Mutating an antibody Fv against a staphylococcal LSM domain protein

The target is an LSM domain protein from Staphylococcus: MRIEDAYRKDVIITLLNNEEYEGFVTDYENEFESETGNLVVDIQTDFAVYSFDETEIKSIRLLK

The starting Fv, with each chain numbered sequentially, is: VH: QVQLVQSGAEVKKPGSSVKVSCKASGGFLSGDTVSWVRQAPGQGLEYLGYILLYGDITNYNEKFKGRVTITADKSTSTAYMELSSLRSEDTAVYYCARFGPSVSSGKKYGDVWGQGTMVTVSS VL: DVVMTQSPLSLPVTLGQPASISCRSSQSLSNGNGNNFLNWFQQRPGQSPRRLIYKNSKKASGVPDRFSGSGSGTDFTLKISRVEAEDVGVYYCMQSFQSPYTFGQGTKLEIK

In silico complex, binder last:
Amino acid sequence: MRIEDAYRKDVIITLLNNEEYEGFVTDYENEFESETGNLVVDIQTDFAVYSFDETEIKSIRLLK
Amino acid sequence: QVQLVQSGAEVKKPGSSVKVSCKASGGFLSGDTVSWVRQAPGQGLEYLGYILLYGDITNYNEKFKGRVTITADKSTSTAYMELSSLRSEDTAVYYCARFGPSVSSGKKYGDVWGQGTMVTVSS
Amino acid sequence: DVVMTQSPLSLPVTLGQPASISCRSSQSLSNGNGNNFLNWFQQRPGQSPRRLIYKNSKKASGVPDRFSGSGSGTDFTLKISRVEAEDVGVYYCMQSFQSPYTFGQGTKLEIK
């Protein structure tokens, strides 16, 4: 699914290195300013909040 | 399987410092959180803090204000907890624990705990 | 700090019978989207702790189906549907909603 569709949802984010992060998407940064700029997603897991650049993300899926 | 192997038991005098190591035999994942928890004899669990390896972000229990330092050396896959200005009430078993992502390539890392390190503070 | 209060502190149970452990927090552990940042840990005699439940109701890897978590806000329950001999130990709830993370006092489960 797209990052924009994950906002305020419980998801699993898989990175290109195959690490999986289960959590709640609390925010994202949209980047209109530059083609080298990237979307950044914030995910609240059970212990920490992570910020991932879209270029590191392999996939996002809903946690049913 | 990942194992967390901690350094051996220590006997310390009040006012000194202790540094406990926690080595991940299978290495750390980039998003791992390494937590430190202690347990005084016959008592419950107490959370000290963590280091988030993604960005080396630390979070400390303010009860220990300035006495606890948590670090990691990614090149040796080892985390450290240092407790300074030791008091007799710091006598406890100190555990490290790894919490964090799993791996979708068929290597699954659940929570992993170290074996514990007894630190005894006595005069 | 968020205070976590467990009940009972000592729980003798007959093999094969259900067990229930209560945990109450001094503040809500909800993020307002159905997530409750409450964990349950088991510590068997002479062993390191292990997490059974995270986010109140999700089982950690390798945890038997007989363990379940429920509740919300400030009131949480760990249930064991049929107690087995290997379930002997001390059970702790822990909140991971607000720093510093805090544990309950523990509940000692024994086979009578």

All structures and binding changes here are computed rather than measured, reflecting how a prediction rates each variant's interface.

The first variant changes F to Y at heavy position 99 in CDR-H3, where the phenylalanine rests against F47 in a target loop. This is predicted to impair binding severely, and the complex has no reliable pose. The added hydroxyl may be hard to accommodate in these particular surroundings. The starting design remains the parent.

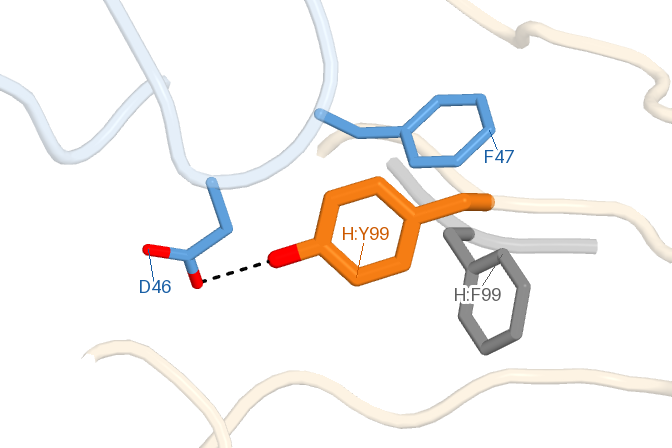
Heavy F to Y at position 99 beside target D46 and F47, with the old side chain gray, the new one orange and target residues blue. In every panel, a dashed line is a polar contact in that particular model; the description keeps to bonds found in a majority of the models.

Next is P to G at heavy position 101, a CDR-H3 proline lying against Y21 on a target strand. The modelled interaction gets much weaker, with no dependable placement. Glycine removes the ring and loosens the backbone, and either could explain the loss.

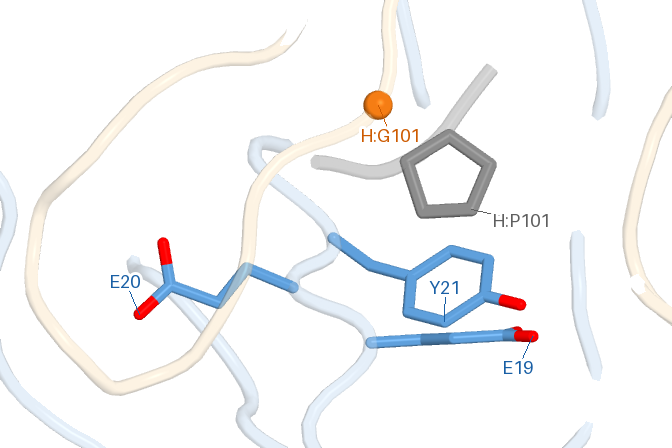
Heavy P to G at position 101, overlaid on the parent's pose near target E19, E20 and Y21.

The third variant combines Y to R at heavy position 54, I to K at heavy position 57 and F to Y at light position 37. In CDR-H2, heavy Y54 touches target Y50 and F52 and hydrogen bonds to E56 and the S51 backbone, while heavy I57 has no consistent partner. Light F37 in CDR-L1 meets target Q44 and D46. The variant comes out far behind in the prediction. Its pose is uncertain, though lost aromatic packing is a plausible contributor.

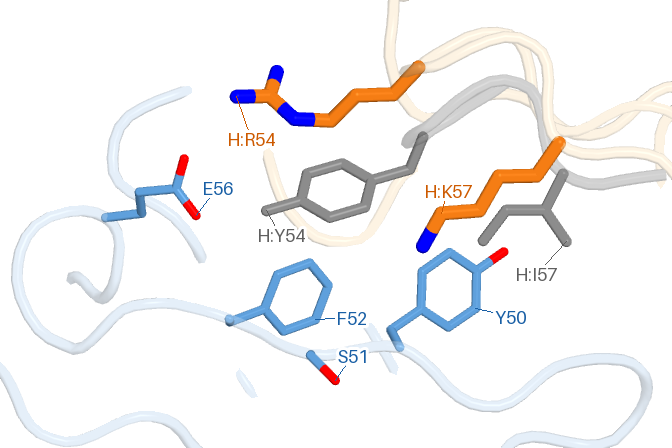
Heavy Y to R at 54 and I to K at 57, overlaid on the parent's pose near target Y50, S51, F52 and E56.

Another changes T to R at heavy position 33, S to R at heavy position 104 and S to G at light position 96. Heavy T33 grazes target A48 and Y50, heavy S104 makes no lasting contact, and light S96 in CDR-L3 touches target F47 and hydrogen bonds to the D46 backbone. The set is predicted to be very damaging. No clear pose emerges, but arginine at heavy 33 might crowd the interface.

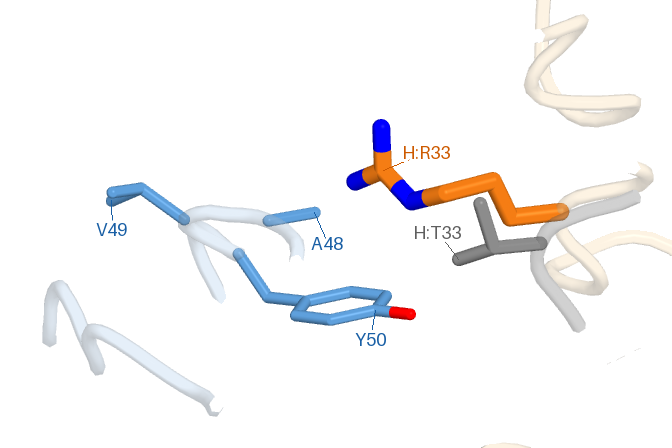
Heavy T to R at position 33, superimposed on the parent's pose by target A48, V49 and Y50.

The next mutations are all heavy: S to L at position 30, G to Y at 31 and P to N at 101. In CDR-H1, S30 hydrogen bonds to target N17 and E19, and the G31 backbone to target E19, Y21 and Y50. Heavy P101 leans on target Y21. Predicted binding weakens and the pose is unresolved, perhaps because bulky side chains disrupt a close polar fit.

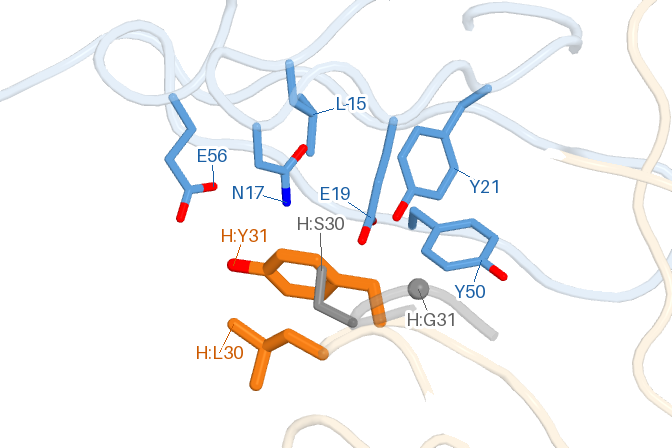
Heavy S to L at 30 and G to Y at 31, placed on the parent's pose near target N17, E19, Y21 and Y50.

Y to R at heavy position 54 returns with V to W at heavy position 103 and N to I at light position 35. Heavy Y54 lies against target Y50 and F52, heavy V103 has no regular contact, and light N35 hydrogen bonds to target D10. This falls behind in the prediction, without a trustworthy pose. Isoleucine cannot keep that side-chain hydrogen bond, which may add to the cost of losing the tyrosine.

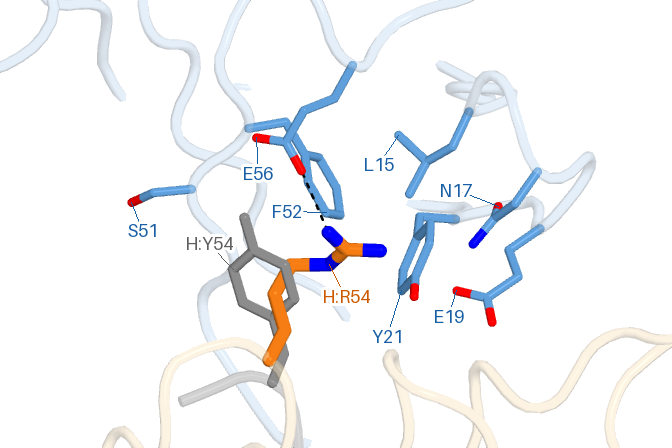
Heavy Y to R at position 54 among target L15, S51, F52 and E56.

Then come T to E at heavy position 33, F to Q at heavy 99 and S to T at heavy 105. The threonine skims target A48 and Y50, the phenylalanine contacts target F47, and the serine has no stable partner. The modelled interaction weakens sharply. The placement is unreliable, but charged and strongly polar groups probably suit this hydrophobic patch poorly.

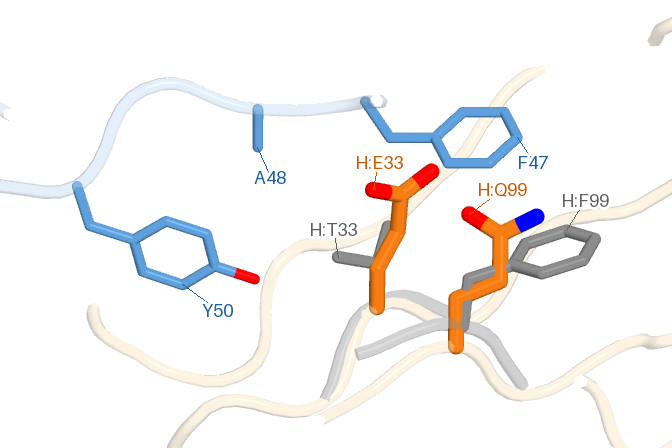
Heavy T to E at 33 and F to Q at 99, overlaid on the parent's pose with target F47, A48 and Y50.

On its own, S to K at heavy position 30 replaces the serine that hydrogen bonds to target N17 and E19. It is predicted to impair binding, and the pose is doubtful. Lysine seems a natural partner for glutamate, but the serine's short reach may matter more than charge.

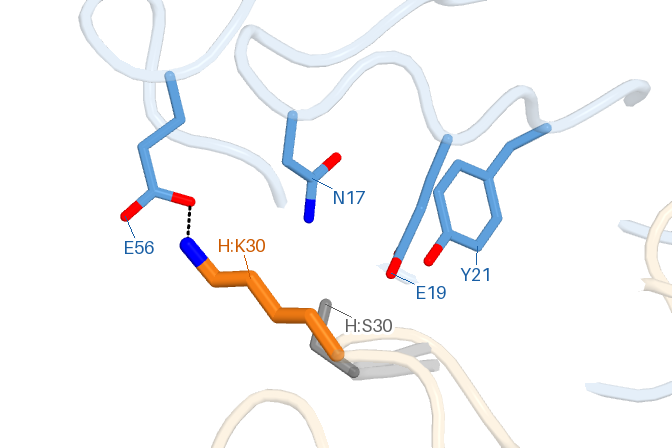
Heavy S to K at position 30 near target N17, E19, Y21 and E56.

The following variant has G to Y at heavy position 31, F to P at light position 37 and Y to A at light position 101. Heavy G31 bonds through its backbone to target E19, Y21 and Y50, and light F37 touches target Q44 and D46. Light Y101 sits against target F47 and hydrogen bonds to its backbone. Predicted binding drops steeply, with no settled pose. Removing these light-chain rings likely strips support from the target loop, though the effects cannot be separated.

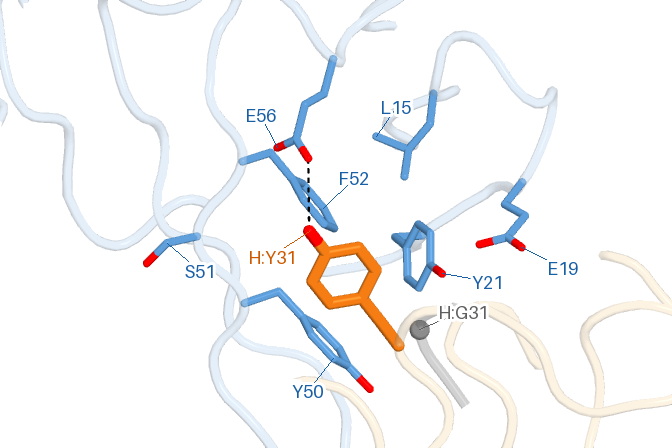
Heavy G to Y at position 31 with target E19, Y21, Y50 and neighbors.

Still on the starting design, F to Y at heavy position 99 is joined by N to S at light position 33 and S to N at light position 96. Heavy F99 and light S96 touch target F47, the serine also bonds to the target D46 backbone, and light N33 meets target F24. This comes out ahead in the prediction and becomes the parent.

Heavy Y99 and light S33 keep those partners, while light N96 hydrogen bonds to the backbones of target D46 and F47. Heavy T33 and heavy Y50 now press against target F47, the latter also reaching A48. Hydrogen bonds from heavy G31 to target Y21 and heavy Y54 to target S51 disappear, as does light F37's contact with target D46. Since heavy Y99 alone is predicted to be very damaging, context appears decisive, perhaps because the asparagine reseats the target loop.

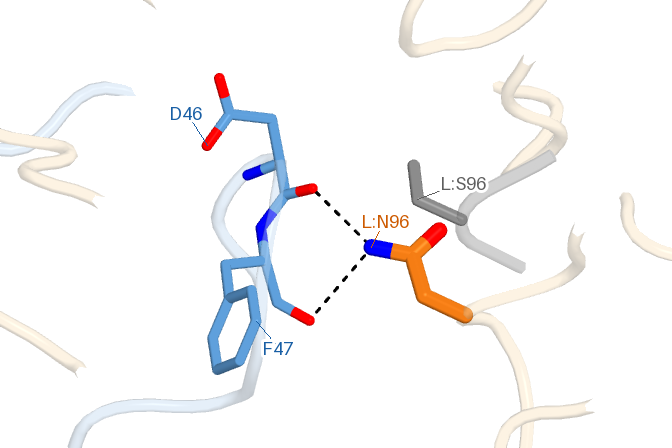
Light S to N at position 96 beside target D46 and F47.

On this parent come Y to F at heavy position 54, S to T at heavy position 102 and F to L at light position 37. Heavy Y54 contacts target F52 and hydrogen bonds to E56, heavy S102 brushes target E19 and E20, and light F37 rests on target Q44. The modelled interaction becomes far weaker and loses its defined pose. The missing hydroxyl for target E56 is one possible cause.

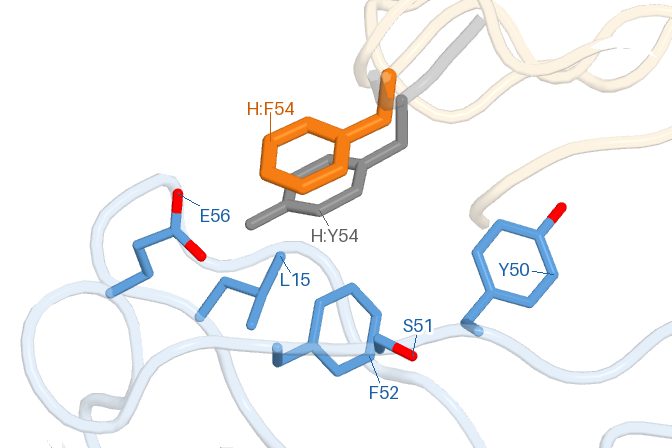
Heavy Y to F at position 54, superimposed on the parent's pose near target Y50, F52 and E56.

Next are D to G at heavy position 56, N to T at light position 96 and Y to H at light position 101. Heavy D56 has no consistent contact, light N96 bonds to the target backbone at D46 and F47, and light Y101 holds target F47. The combination is predicted to be damaging. Heavy G56 stays unengaged and light H101 keeps the tyrosine's contacts, but light T96 bonds only to target D46 and merely touches F47. That loss or the smaller ring may outweigh the restored contacts of heavy G31 with target Y21 and light F37 with target D46.

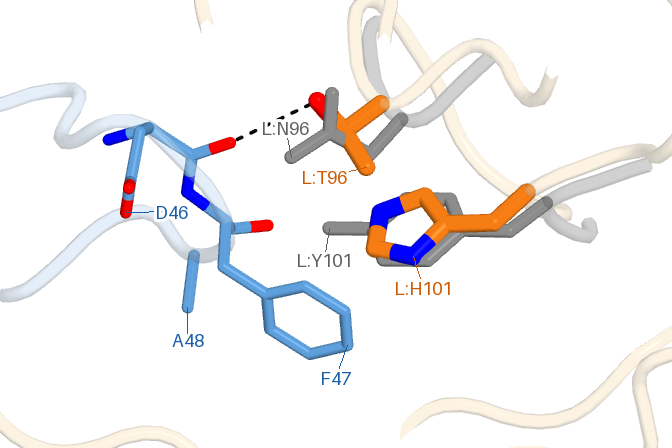
Light N to T at 96 and Y to H at 101 around target D46, F47 and A48.

Another variant brings T to A at heavy position 33, S to P at heavy position 102 and F to Y at light position 37. The old residues respectively touch target F47, graze target E19 and E20, and contact target Q44. It is predicted to improve binding, and all three mutations carry forward.

Heavy A33 still meets target F47. Heavy P102 nestles against target Y21 and T45 and makes a main-chain hydrogen bond with E22, while light Y37 adds a hydrogen bond to target Q44. Heavy Y54 gains target L15, and heavy S104 loses a bond to the target N18 backbone. A stiffer CDR-H3 and the new hydroxyl could both help, though neither is tested alone.

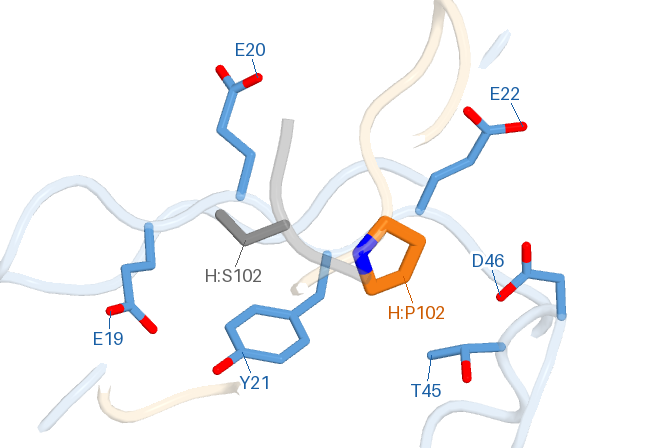
Heavy S to P at position 102 with target Y21, E22, T45 and neighbors.

From there, Y to T at heavy position 54 accompanies N to W at light position 31 and N to F at light position 96. Heavy Y54 engages target L15, Y50, F52 and E56. Light N31 touches target F24 and bonds through its backbone to target R8, and light N96 holds the target loop's backbone. The prediction puts this far behind, with no credible pose. Losing both aromatic packing and the amide's grip on the loop is a likely reason.

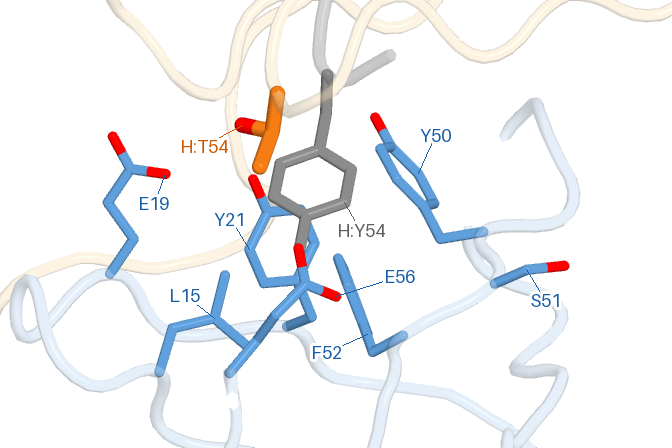
Heavy Y to T at position 54 near target L15, Y50, F52 and E56.

N to W at light position 31 is also tried with Y to W at heavy position 50 and L to I at heavy position 52. Light N31 contacts target R8 and F24, heavy Y50 lies against target F47 and A48, and heavy L52 against target Y50. Modelled binding is much weaker and the placement unclear. Either tryptophan may be too bulky, but neither is isolated.

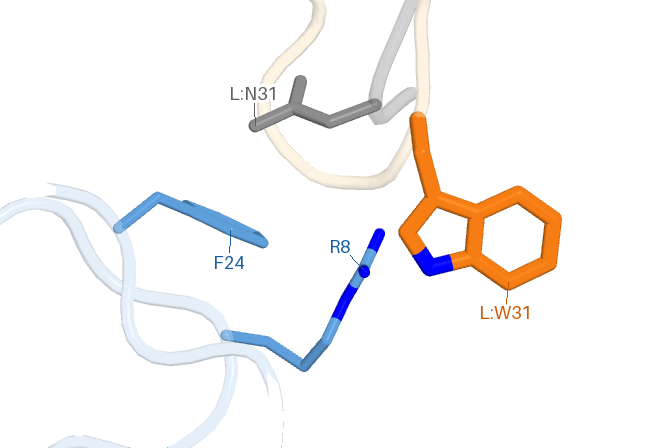
Light N to W at position 31, overlaid on the parent's pose by target R8 and F24.

Y to G at heavy position 109 removes a CDR-H3 ring that has no persistent target contact. The modelled interaction gets stronger, and the mutation is kept. Heavy G109 only brushes target D46, but heavy V103 now touches target E22, with which heavy K108 forms a salt bridge. The benefit is probably indirect, with less bulk or a freer backbone letting the loop settle against the target strand.

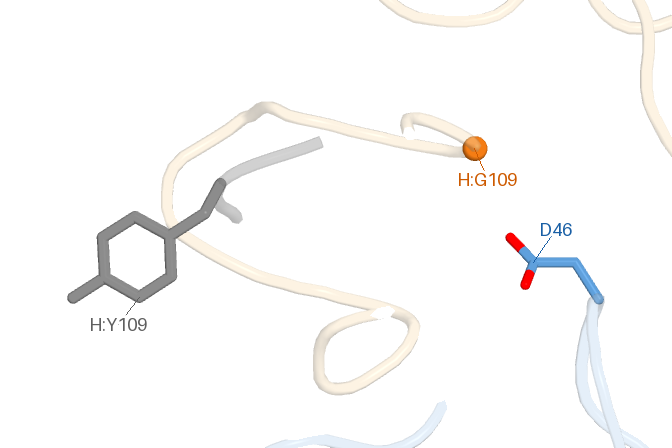
Heavy Y to G at position 109 near target D46, with the earlier binder overlaid on the new pose.

That variant is the best overall, far ahead of the start in the prediction and with a confidently modelled interface. It carries heavy A33, Y99, P102 and G109 and light S33, Y37 and N96: VH: QVQLVQSGAEVKKPGSSVKVSCKASGGFLSGDAVSWVRQAPGQGLEYLGYILLYGDITNYNEKFKGRVTITADKSTSTAYMELSSLRSEDTAVYYCARYGPPVSSGKKGGDVWGQGTMVTVSS VL: DVVMTQSPLSLPVTLGQPASISCRSSQSLSNGSGNNYLNWFQQRPGQSPRRLIYKNSKKASGVPDRFSGSGSGTDFTLKISRVEAEDVGVYYCMQNFQSPYTFGQGTKLEIK

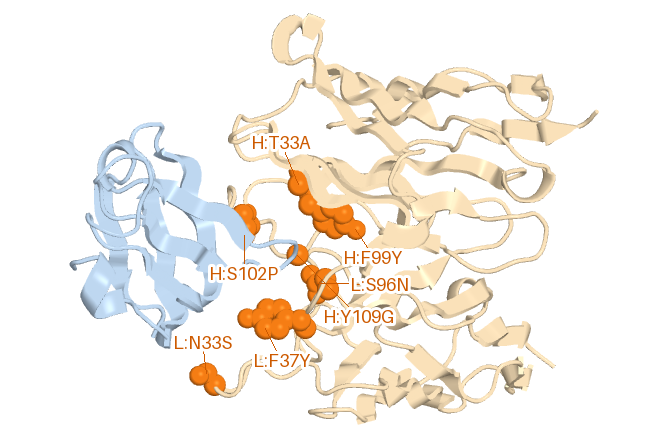
The final complex, with the target pale blue, the binder pale orange and side chains that differ from the start as orange spheres.

For this target, the predictions favor surrounding F47 with aromatics (heavy Y50, heavy Y99 and light Y101) and a small residue at heavy 33. They favor polar partners nearby: light N96 for the target loop's backbone, light R51 for target D46, light Y37 for target Q44 and light N35 for target D10. Along the target's N17 to E22 stretch, they prefer small heavy S30 and G31, prolines at heavy 101 and 102, and glycine at heavy 109, which seems to bring heavy K108 to target E22. Heavy 54 is best left as tyrosine, with its ring on target L15, Y50 and F52 and its hydroxyl available to E56. They disfavor lysine at heavy 30 and glycine at heavy 101 and, on evidence from combinations only, charge at heavy 33 and large rings at heavy 31 or light 31.